# Designing a minibinder for 5-carboxymethyl-2-hydroxymuconate isomerase

Target, the isomerase from Pseudomonadota: MPHLIIEYSGNLTDFDTSGALKALNQAVAASGQVADTLDIKARAVRQDTYFVGEPGEDQTRHGFVHVTLLLLAGRTPQAKLAISQSLMEVLQTLHYPPSLRVQFSVELRDMERETYGKAFRPASA

Starting binder: NPPKFKDLADMERYVRNAGARFHIFMSRLIQKRAKKKGLTEKETFKIHKAFDKVMDEIMEELLEAVKQ

Backbone model:
């Protein structure tokens, strides 16, 4: 039941969020860690209010992209490290404004199996 | 040329990263081969789970050896 969330600084103008979501979902699917790839749900959220570093740092020169992948618990640490590195590789292949130093981070979080709810509504049309 | 390590923690980090790159490579290969053979996602997932267990065991042994 993977949830993939991209949070990125708003100064990444022209960031191809659609392309990023597609590439990251492909990496999650190719990881072999997801039993049903239709369960992968991804979204991107622009951060309009953000701050990098300490006061006095030139905010026009810094951007960031943080990816969170939420997975049901039970995967080994090694498998989670492999996914994390695969997602990091994807982030570094994308296009960013050349004037920015862009920081990338990937975080995996386990979700509790016993409290995770899931259902679906069949399409009616 | 072999890599130069600053200390034990640096060597452990190198081994972990190399293991992760190998794991990524093998997982992609499993996925590609399974798709070519027409395996279901469920069947493919079982193969991945078996591989994950082997990788965990390998990495546990390698990292233990580095510490000794």
């Amino acid at each position: 039941m993977p949830h993939l969330i991209i949070e990125y600084s708003g100064n990444l103008t022209d960031f191809d969020t659609s392309g990023a979501l597609k590439a990251l979902n492909q990496a999650v699917a190719a990881s072999g860690q997801v039993a049903d790839t239709l369960d992968i749900k991804a979204r991107a959220v622009r951060q309009d209010t953000y701050f990098v570093g300490e006061p006095g740092e030139d905010q026009t020169r810094h951007g960031f992209v943080h990816v969170t992948l939420l997975l049901l618990a039970g995967r080994t640490p090694q498998a989670k490290l492999a996914i994390s590195q695969s997602l990091m590789e994807v982030l570094q292949t994308l296009h960013y404004p050349p004037s920015l130093r862009v920081q990338f981070s990937v975080e995996l979080r386990d979700m509790e199996r016993e409290t995770y709810g899931k259902a679906f509504r069949p399409a009616s049309a | 040329n072999p890599p130069k390590f600053k200390d034990l923690a640096d060597m452990e980090r190198y081994v972990r990263n190399a293991g992760a790159r190998f794991h990524i490579f093998m997982s992609r290969l499993i996925q590609k081969r399974a798709k070519k053979k027409g395996l279901t996602e469920k069947e493919t997932f079982k193969i991945h789970k078996a591989f994950d267990k082997v990788m965990d065991e390998i990495m546990e042994e390698l990292l233990e050896a580095v510490k000794q």

Every structure and every change in binding described here is a prediction, not a measurement.

## Design 1

Is mutating the binder's Ala20 to Phe, Glu41 to Asn and Phe45 to Tyr likely to make it stickier toward the target?

Result: No, likely less sticky than the starting design, which remains the incumbent.

Originally, Ala20 in helix 1 rests against target Leu81 and Gln85. In helix 2, Glu41 hydrogen-bonds to target Thr37, and Phe45 covers the target's Gln33–Val34–Ala35 loop. The variant has no reliable bound structure, so the loss cannot be traced to one mutation.

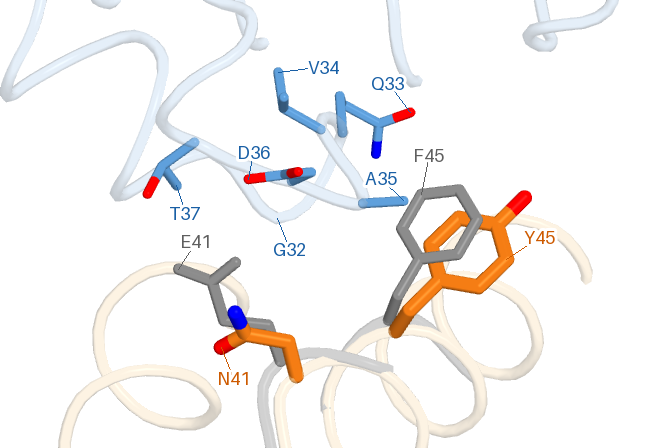
Phe45 to Tyr and Glu41 to Asn, overlaid on the earlier pose near target Gly32 to Thr37, with old side chains gray, new ones orange and target residues blue. These views use one predicted model apiece and draw its polar contacts as dashes; the text follows the consensus of the predictions, so the two can differ.

## Design 2

Can I order Asp56 to Ile without worrying about losing binding?

Result: Yes, predicted binding holds steady. The incumbent stays.

Both side chains lie against target Thr76 from helix 2. Trading a carboxylate for a branched hydrocarbon matters little, suggesting that this contact does not depend on charge.

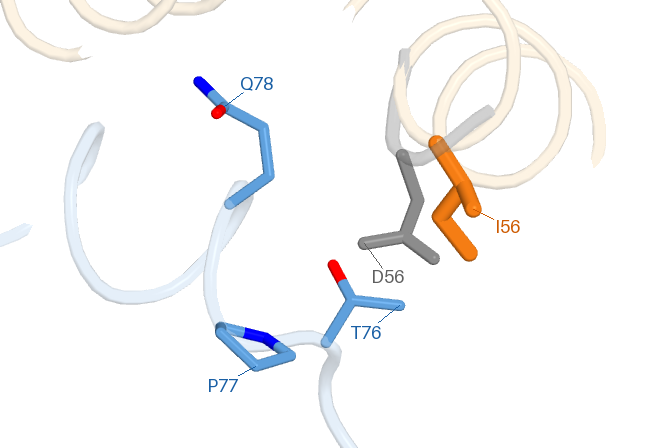
Asp56 to Ile beside target Thr76, Pro77 and Gln78.

## Design 3

Is Met55 to Asp affinity-enhancing, affinity-reducing or affinity-neutral?

Result: Strongly affinity-enhancing, by prediction. This becomes the incumbent.

Met55, in helix 2, leans on target Gln78, whereas the shorter Asp only grazes it. The binder also loses hydrogen bonds from Gly19's backbone to target Gln78 and from Arg28 to target Ser86, along with Ala20's packing against target Gln85. These losses do not explain the gain, though a short polar group may suit the surroundings of Gln78 better than a long greasy one.

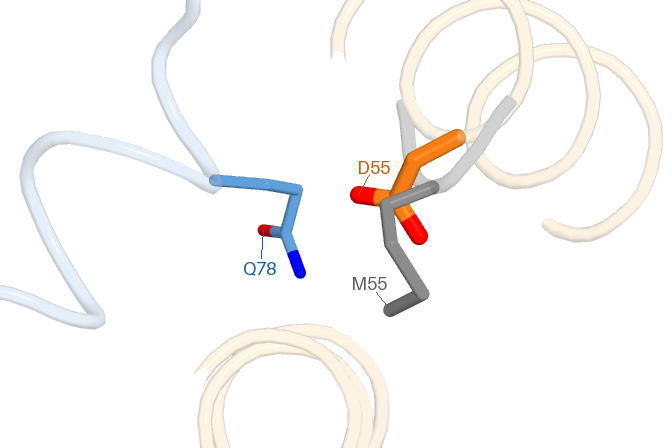
Met55 to Asp beside target Gln78.

## Design 4

Would the Met59 to Ile variant be expected to bind less well than the incumbent?

Result: No, comparable binding is expected, and the mutation is not kept.

Ile preserves Met's contact with target Gln78, although the binder's His23 loses its own. Either hydrophobic shape seems acceptable at this point on helix 2.

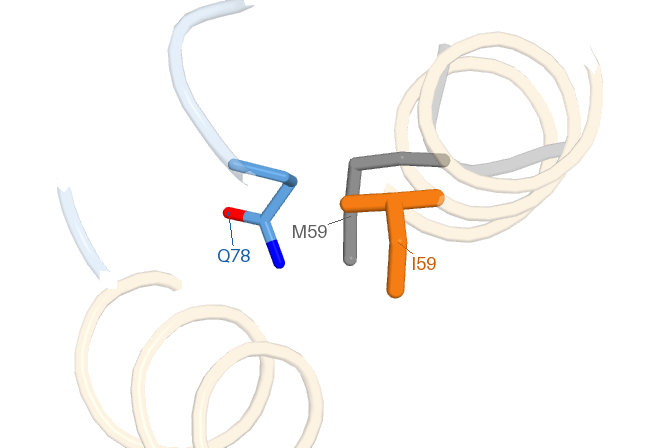
Met59 to Ile beside target Gln78.

## Design 5

Is Asp55 to Gly likely to make the binder stickier?

Result: No, likely less sticky. Asp55 stays.

The light touch on target Gln78 disappears, as does packing between that residue and the binder's His23. Shrinking position 55 is evidently not enough: Gly offers no polar side chain, and its flexibility may loosen helix 2.

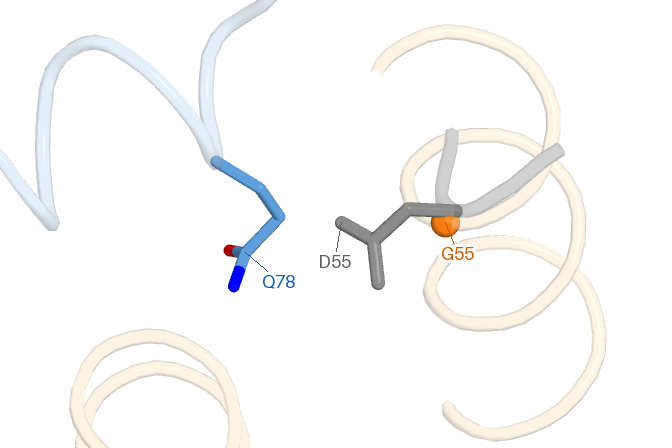
Asp55 to Gly beside target Gln78.

## Design 6

Can I order Phe45 to Trp, Asp52 to Thr and Asp55 to Gln together without risking binding?

Result: No, binding likely drops sharply. The incumbent stands.

No dependable pose emerges. The mutations enlarge the ring on the target's Gln33 to Ala35 loop, replace the hydrogen-bond partner of target Gln33, and lengthen the side chain near target Gln78. Any of these could contribute.

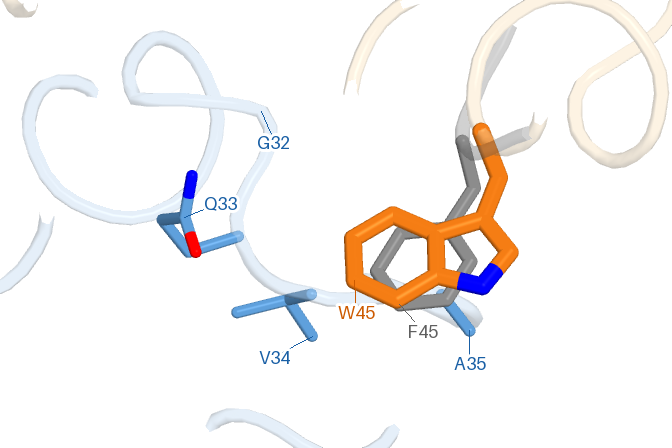
Phe45 to Trp, overlaid on the earlier pose near target Gly32 to Ala35.

## Design 7

How would you categorise Asn17 to Lys: affinity-enhancing, affinity-reducing or affinity-neutral?

Result: Affinity-neutral, as modelled. Asn17 is retained.

In this incumbent, Asn17 of helix 1 only brushes target Leu81 and Gln85, and Lys does the same. The added positive charge finds no acidic partner there.

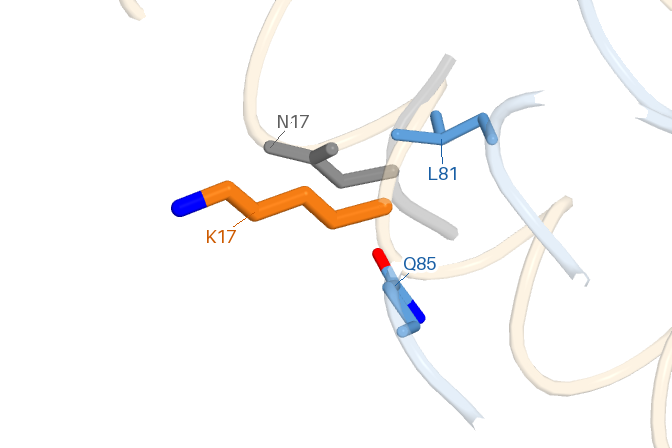
Asn17 to Lys near target Leu81 and Gln85.

## Design 8

Is weaker binding expected from Asn17 to Val, Ala20 to Tyr and Asp55 to Asn together?

Result: Yes, much weaker binding is predicted. None is kept.

The variant cannot be placed on the target with confidence. Tyr may be too large where Ala20 meets target Leu81, but the loss of polarity at binder position 17 and of charge at 55 could also matter.

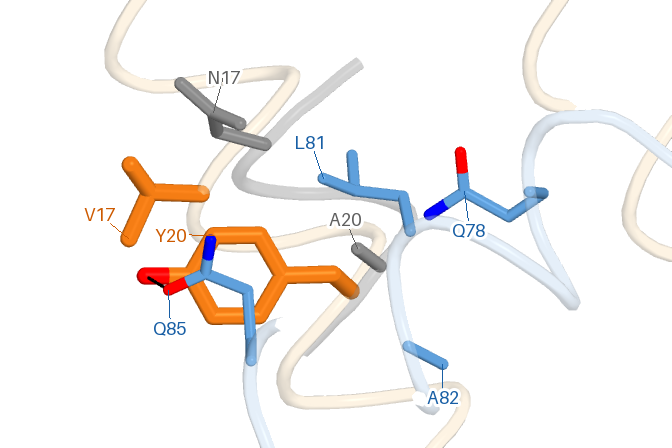
Ala20 to Tyr and Asn17 to Val near target Gln78, Leu81, Ala82 and Gln85.

## Design 9

Is Ala20 to Gly likely to make the binder stickier?

Result: No, likely less sticky. Ala20 stays.

Ala's methyl group sits against target Leu81, while Gly merely skims target Gln78, Leu81, Ala82 and Gln85. The binder's Asn17 and Arg21 gain backbone hydrogen bonds with target Gln85, but these apparently cannot repay the lost packing and Gly's lower helix propensity.

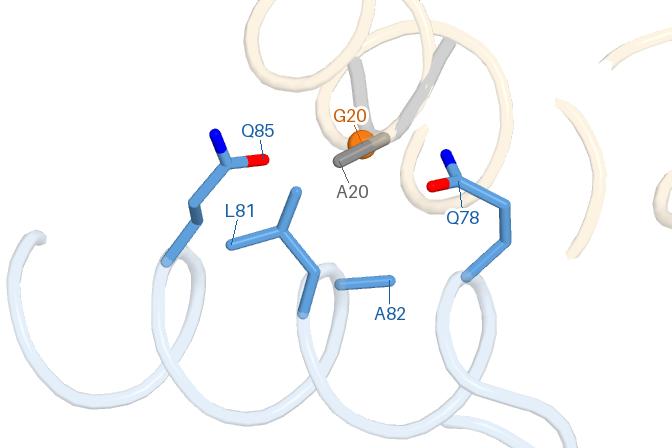
Ala20 to Gly facing target Gln78, Leu81, Ala82 and Gln85.

## Design 10

Can I order Ile24 to Gln without worrying about losing binding?

Result: No, binding likely falls steeply. Ile24 stays.

From helix 1, Ile24 presses against Ala82 and Gln85 on a target helix. With Gln, no convincing complex forms in the prediction. This lone mutation suggests that the site needs a hydrophobic side chain, since burying an amide is costly without hydrogen-bond partners.

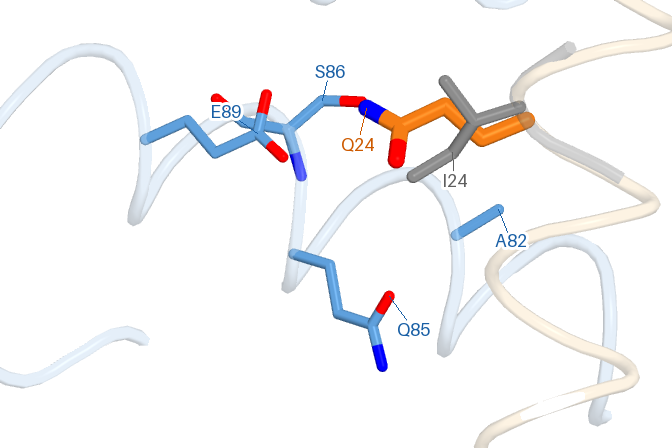
Ile24 to Gln, overlaid on the earlier pose near target Ala82, Gln85, Ser86 and Glu89.

## Design 11

Is the combination of Arg28 to His, Gln31 to Leu and Phe45 to Ser affinity-enhancing, affinity-reducing or affinity-neutral?

Result: Strongly affinity-reducing, by prediction. The incumbent is unchanged.

In the incumbent, Arg28 forms a salt bridge with target Glu89, Gln31 contacts target Ala30, and Phe45 covers the loop around target Val34. His is shorter than Arg and mostly neutral, and Ser has no ring to pack with. The variant's pose is uncertain, and these effects cannot be separated.

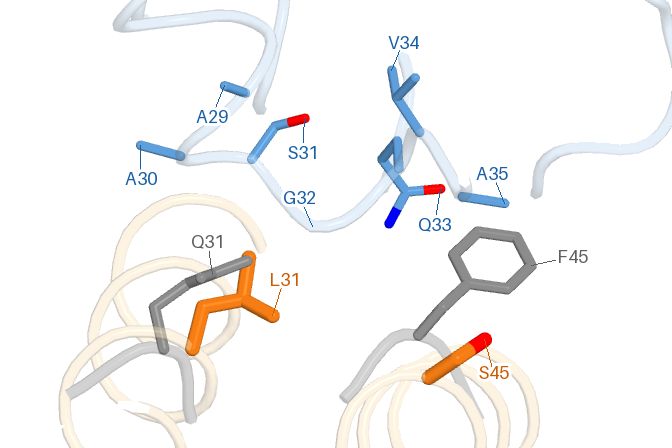
Phe45 to Ser and Gln31 to Leu, overlaid on the earlier pose near target Ala29 to Ala35.

## Design 12

Would the His48 to Gln variant be expected to bind less well than the incumbent?

Result: No, better binding is expected. Gln48 joins Asp55 in the new incumbent.

Both residues reach from helix 2 to target Gly32. With Gln, the binder's Gln31 also meets that glycine, and its Glu41 gains packing against target Thr37 and a hydrogen bond to that residue's backbone. A flexible amide may let the binder settle against this loop better than a rigid ring does.

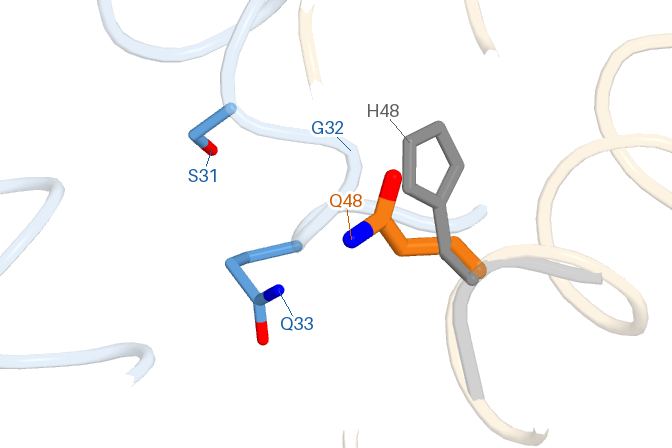
His48 to Gln beside target Ser31, Gly32 and Gln33.

## Design 13

Is Ala20 to Phe, on its own, likely to make the binder stickier?

Result: No, likely far less sticky. Ala20 is retained.

Phe keeps the contact with target Leu81 and adds target Gln85, but the binder's Asn17 loses the hydrogen bond it makes to that glutamine in the incumbent. The ring probably crowds a space suited to a methyl group, so extra contact need not mean a better fit.

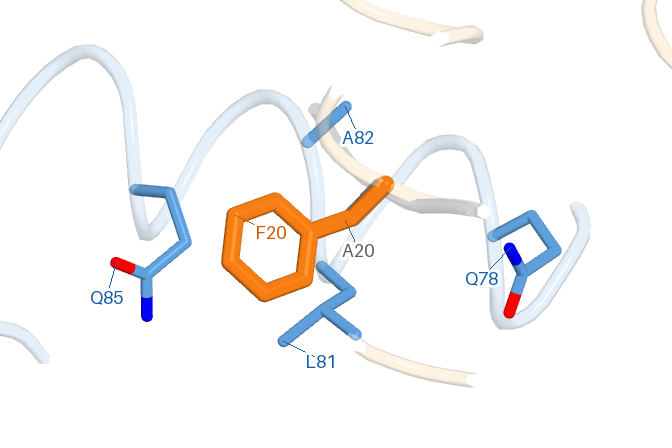
Ala20 to Phe facing target Gln78, Leu81, Ala82 and Gln85.

## Design 14

Can I order Gln48 to His, Asp52 to His and Met59 to Leu together without risking binding?

Result: No, a large drop is predicted. The incumbent stands.

Each position keeps its partner (target Gly32, Gln33 and Gln78, respectively), and His52 also reaches target Gly32. Elsewhere, the binder's His23, Gln31 and Asp56 lose their packing against target Ala79, Gly32 and Thr76. Undoing the Gln48 gain plausibly contributes, but the other mutations may share the cost.

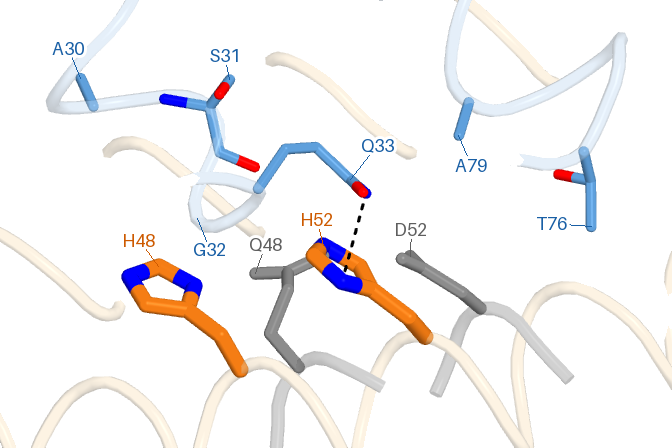
Asp52 to His and Gln48 to His near target Ala30 to Gln33, Thr76 and Ala79.

## Design 15

How would you categorise the effect on affinity of Asn17 to Val, Gly19 to Gln and Phe45 to Trp together?

Result: Strongly affinity-reducing, as modelled. None is carried forward.

Val17 cannot make Asn's side-chain hydrogen bond to target Gln85, while Gln19 packs against target Gln78, which Gly hardly reaches. Trp45 covers the same loop as Phe, but the binder's Glu41 loses its packing and backbone hydrogen bond with target Thr37. The larger ring may disturb that neighbour, though it is not tested alone.

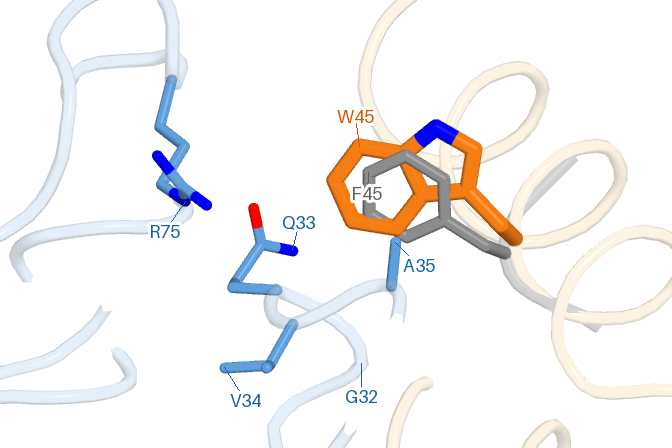
Phe45 to Trp beside target Gly32 to Ala35 and Arg75.

## Design 16

Is the Arg21 to Lys variant predicted to bind less well than the incumbent?

Result: No, comparable binding is predicted. Arg21 stays.

Both side chains are long and positive, and both make only glancing contact with target Gln85. This helix 1 position seems peripheral to the interface.

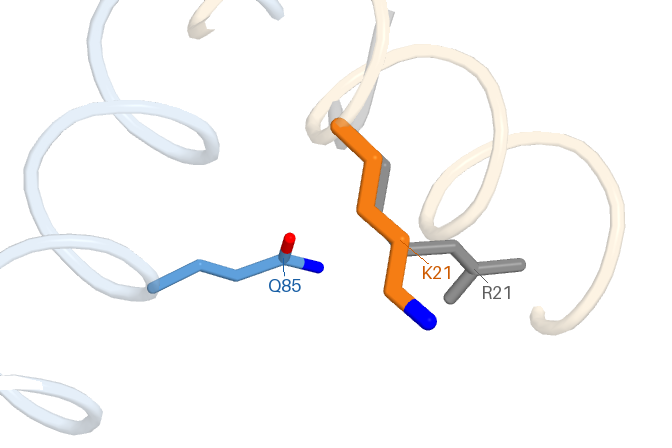
Arg21 to Lys near target Gln85.

## Design 17

Are Ile24 to Gly, Glu41 to Ser and Gln48 to Gly together likely to make the binder stickier?

Result: No, likely much less sticky. The incumbent remains.

Gly24 trades packing against target Ala82, Gln85 and Ser86 for a faint touch on Ala82, and Gly48 leaves target Gly32 uncovered. Ser41 removes a negative charge near target Asp36 but forfeits the hydrogen bonds to target Thr37. The binder's Arg28 also loses its salt bridge to target Glu89. New backbone hydrogen bonds with target Gln85 apparently fall short of offsetting all this.

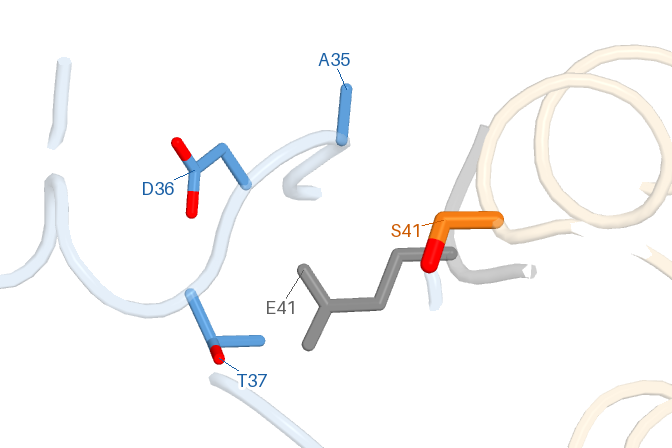
Glu41 to Ser near target Ala35, Asp36 and Thr37.

## Design 18

Can I order Lys49 to Met, Ala50 to Glu and Met59 to Ile together without risking binding?

Result: Yes, predicted binding improves. All three enter the new incumbent.

In helix 2, Lys49 grazes target Gly74, whereas Met grazes target Gly32 and Gln33. Position 50 makes no lasting target contact either way, and Ile59 still meets target Gln78. The binder's Arg16 gains a backbone hydrogen bond with that glutamine, while its Ser27 loses a hydrogen bond to target Ser31. Ile59 alone changes little in design 4, hinting at a role for the other mutations, but the contacts give no clear cause.

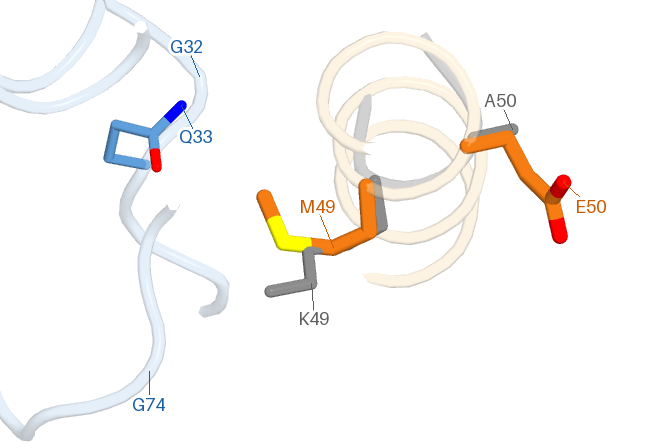
Lys49 to Met and Ala50 to Glu near target Gly32, Gln33 and Gly74.

## Design 19

In this incumbent, is Ala20 to Gly affinity-enhancing, affinity-reducing or affinity-neutral?

Result: Strongly affinity-reducing, by prediction. Ala20 stays.

Ala20 now nestles against both Leu81 and Ala82 of the target, while Gly only skims target Gln78, Ala82 and Gln85. The penalty exceeds that in design 9, perhaps because the methyl group has more packing to lose.

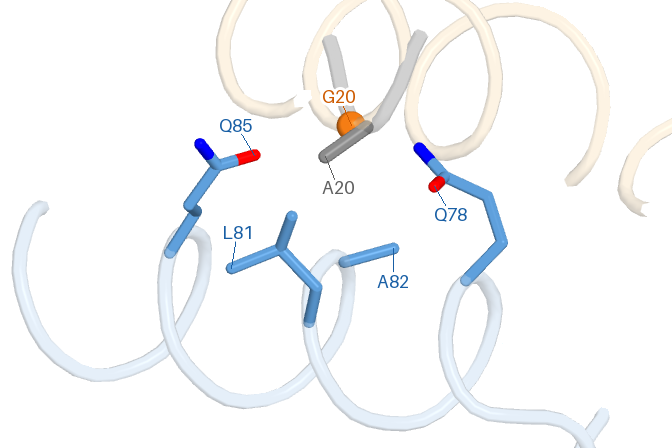
Ala20 to Gly facing target Gln78, Leu81, Ala82 and Gln85.

## What this target wants

The best overall is design 18, which carries His48 to Gln, Lys49 to Met, Ala50 to Glu, Met55 to Asp and Met59 to Ile. It has a confidently modelled interface and is predicted to bind far better than the starting design.

Final binder: NPPKFKDLADMERYVRNAGARFHIFMSRLIQKRAKKKGLTEKETFKIQMEFDKVDDEIIEELLEAVKQ

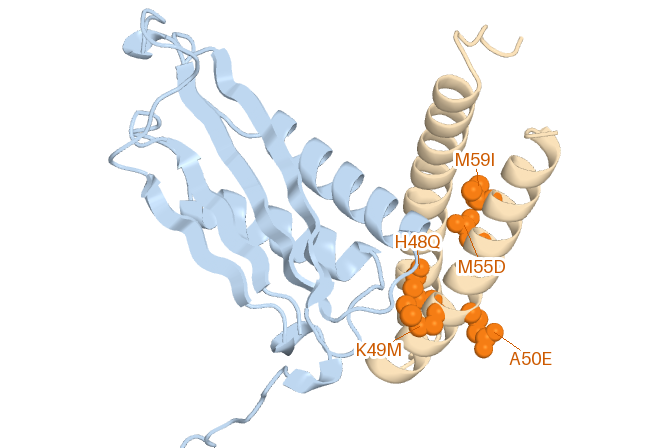
The whole final complex, with the target pale blue, the binder pale orange and side chains that differ from the start shown as orange spheres.

On binder helix 1, the predictions favor a close fit against the target helix around Ala82. Position 20 wants Ala, with Gly apparently too small and Phe too large, and position 24 wants a hydrophobic side chain such as Ile. Arg28 supplies the salt bridge to target Glu89, and Asn17 a hydrogen bond to target Gln85.

On helix 2, they favor Gln over His at position 48, against target Gly32, and Asp over Met or Gly at position 55, near target Gln78. Phe45 covers the target loop around Val34, while Glu41 and Asp52 hydrogen-bond to target Thr37 and Gln33. These three binder residues, like Arg28, change only in combinations, so the case for keeping each is less certain.

Binder positions 17, 21, 56 and 59 tolerate the single mutations tried. The predictions argue most clearly against bulk at position 20, a polar amide at 24, and glycine in place of helical side chains that face the target.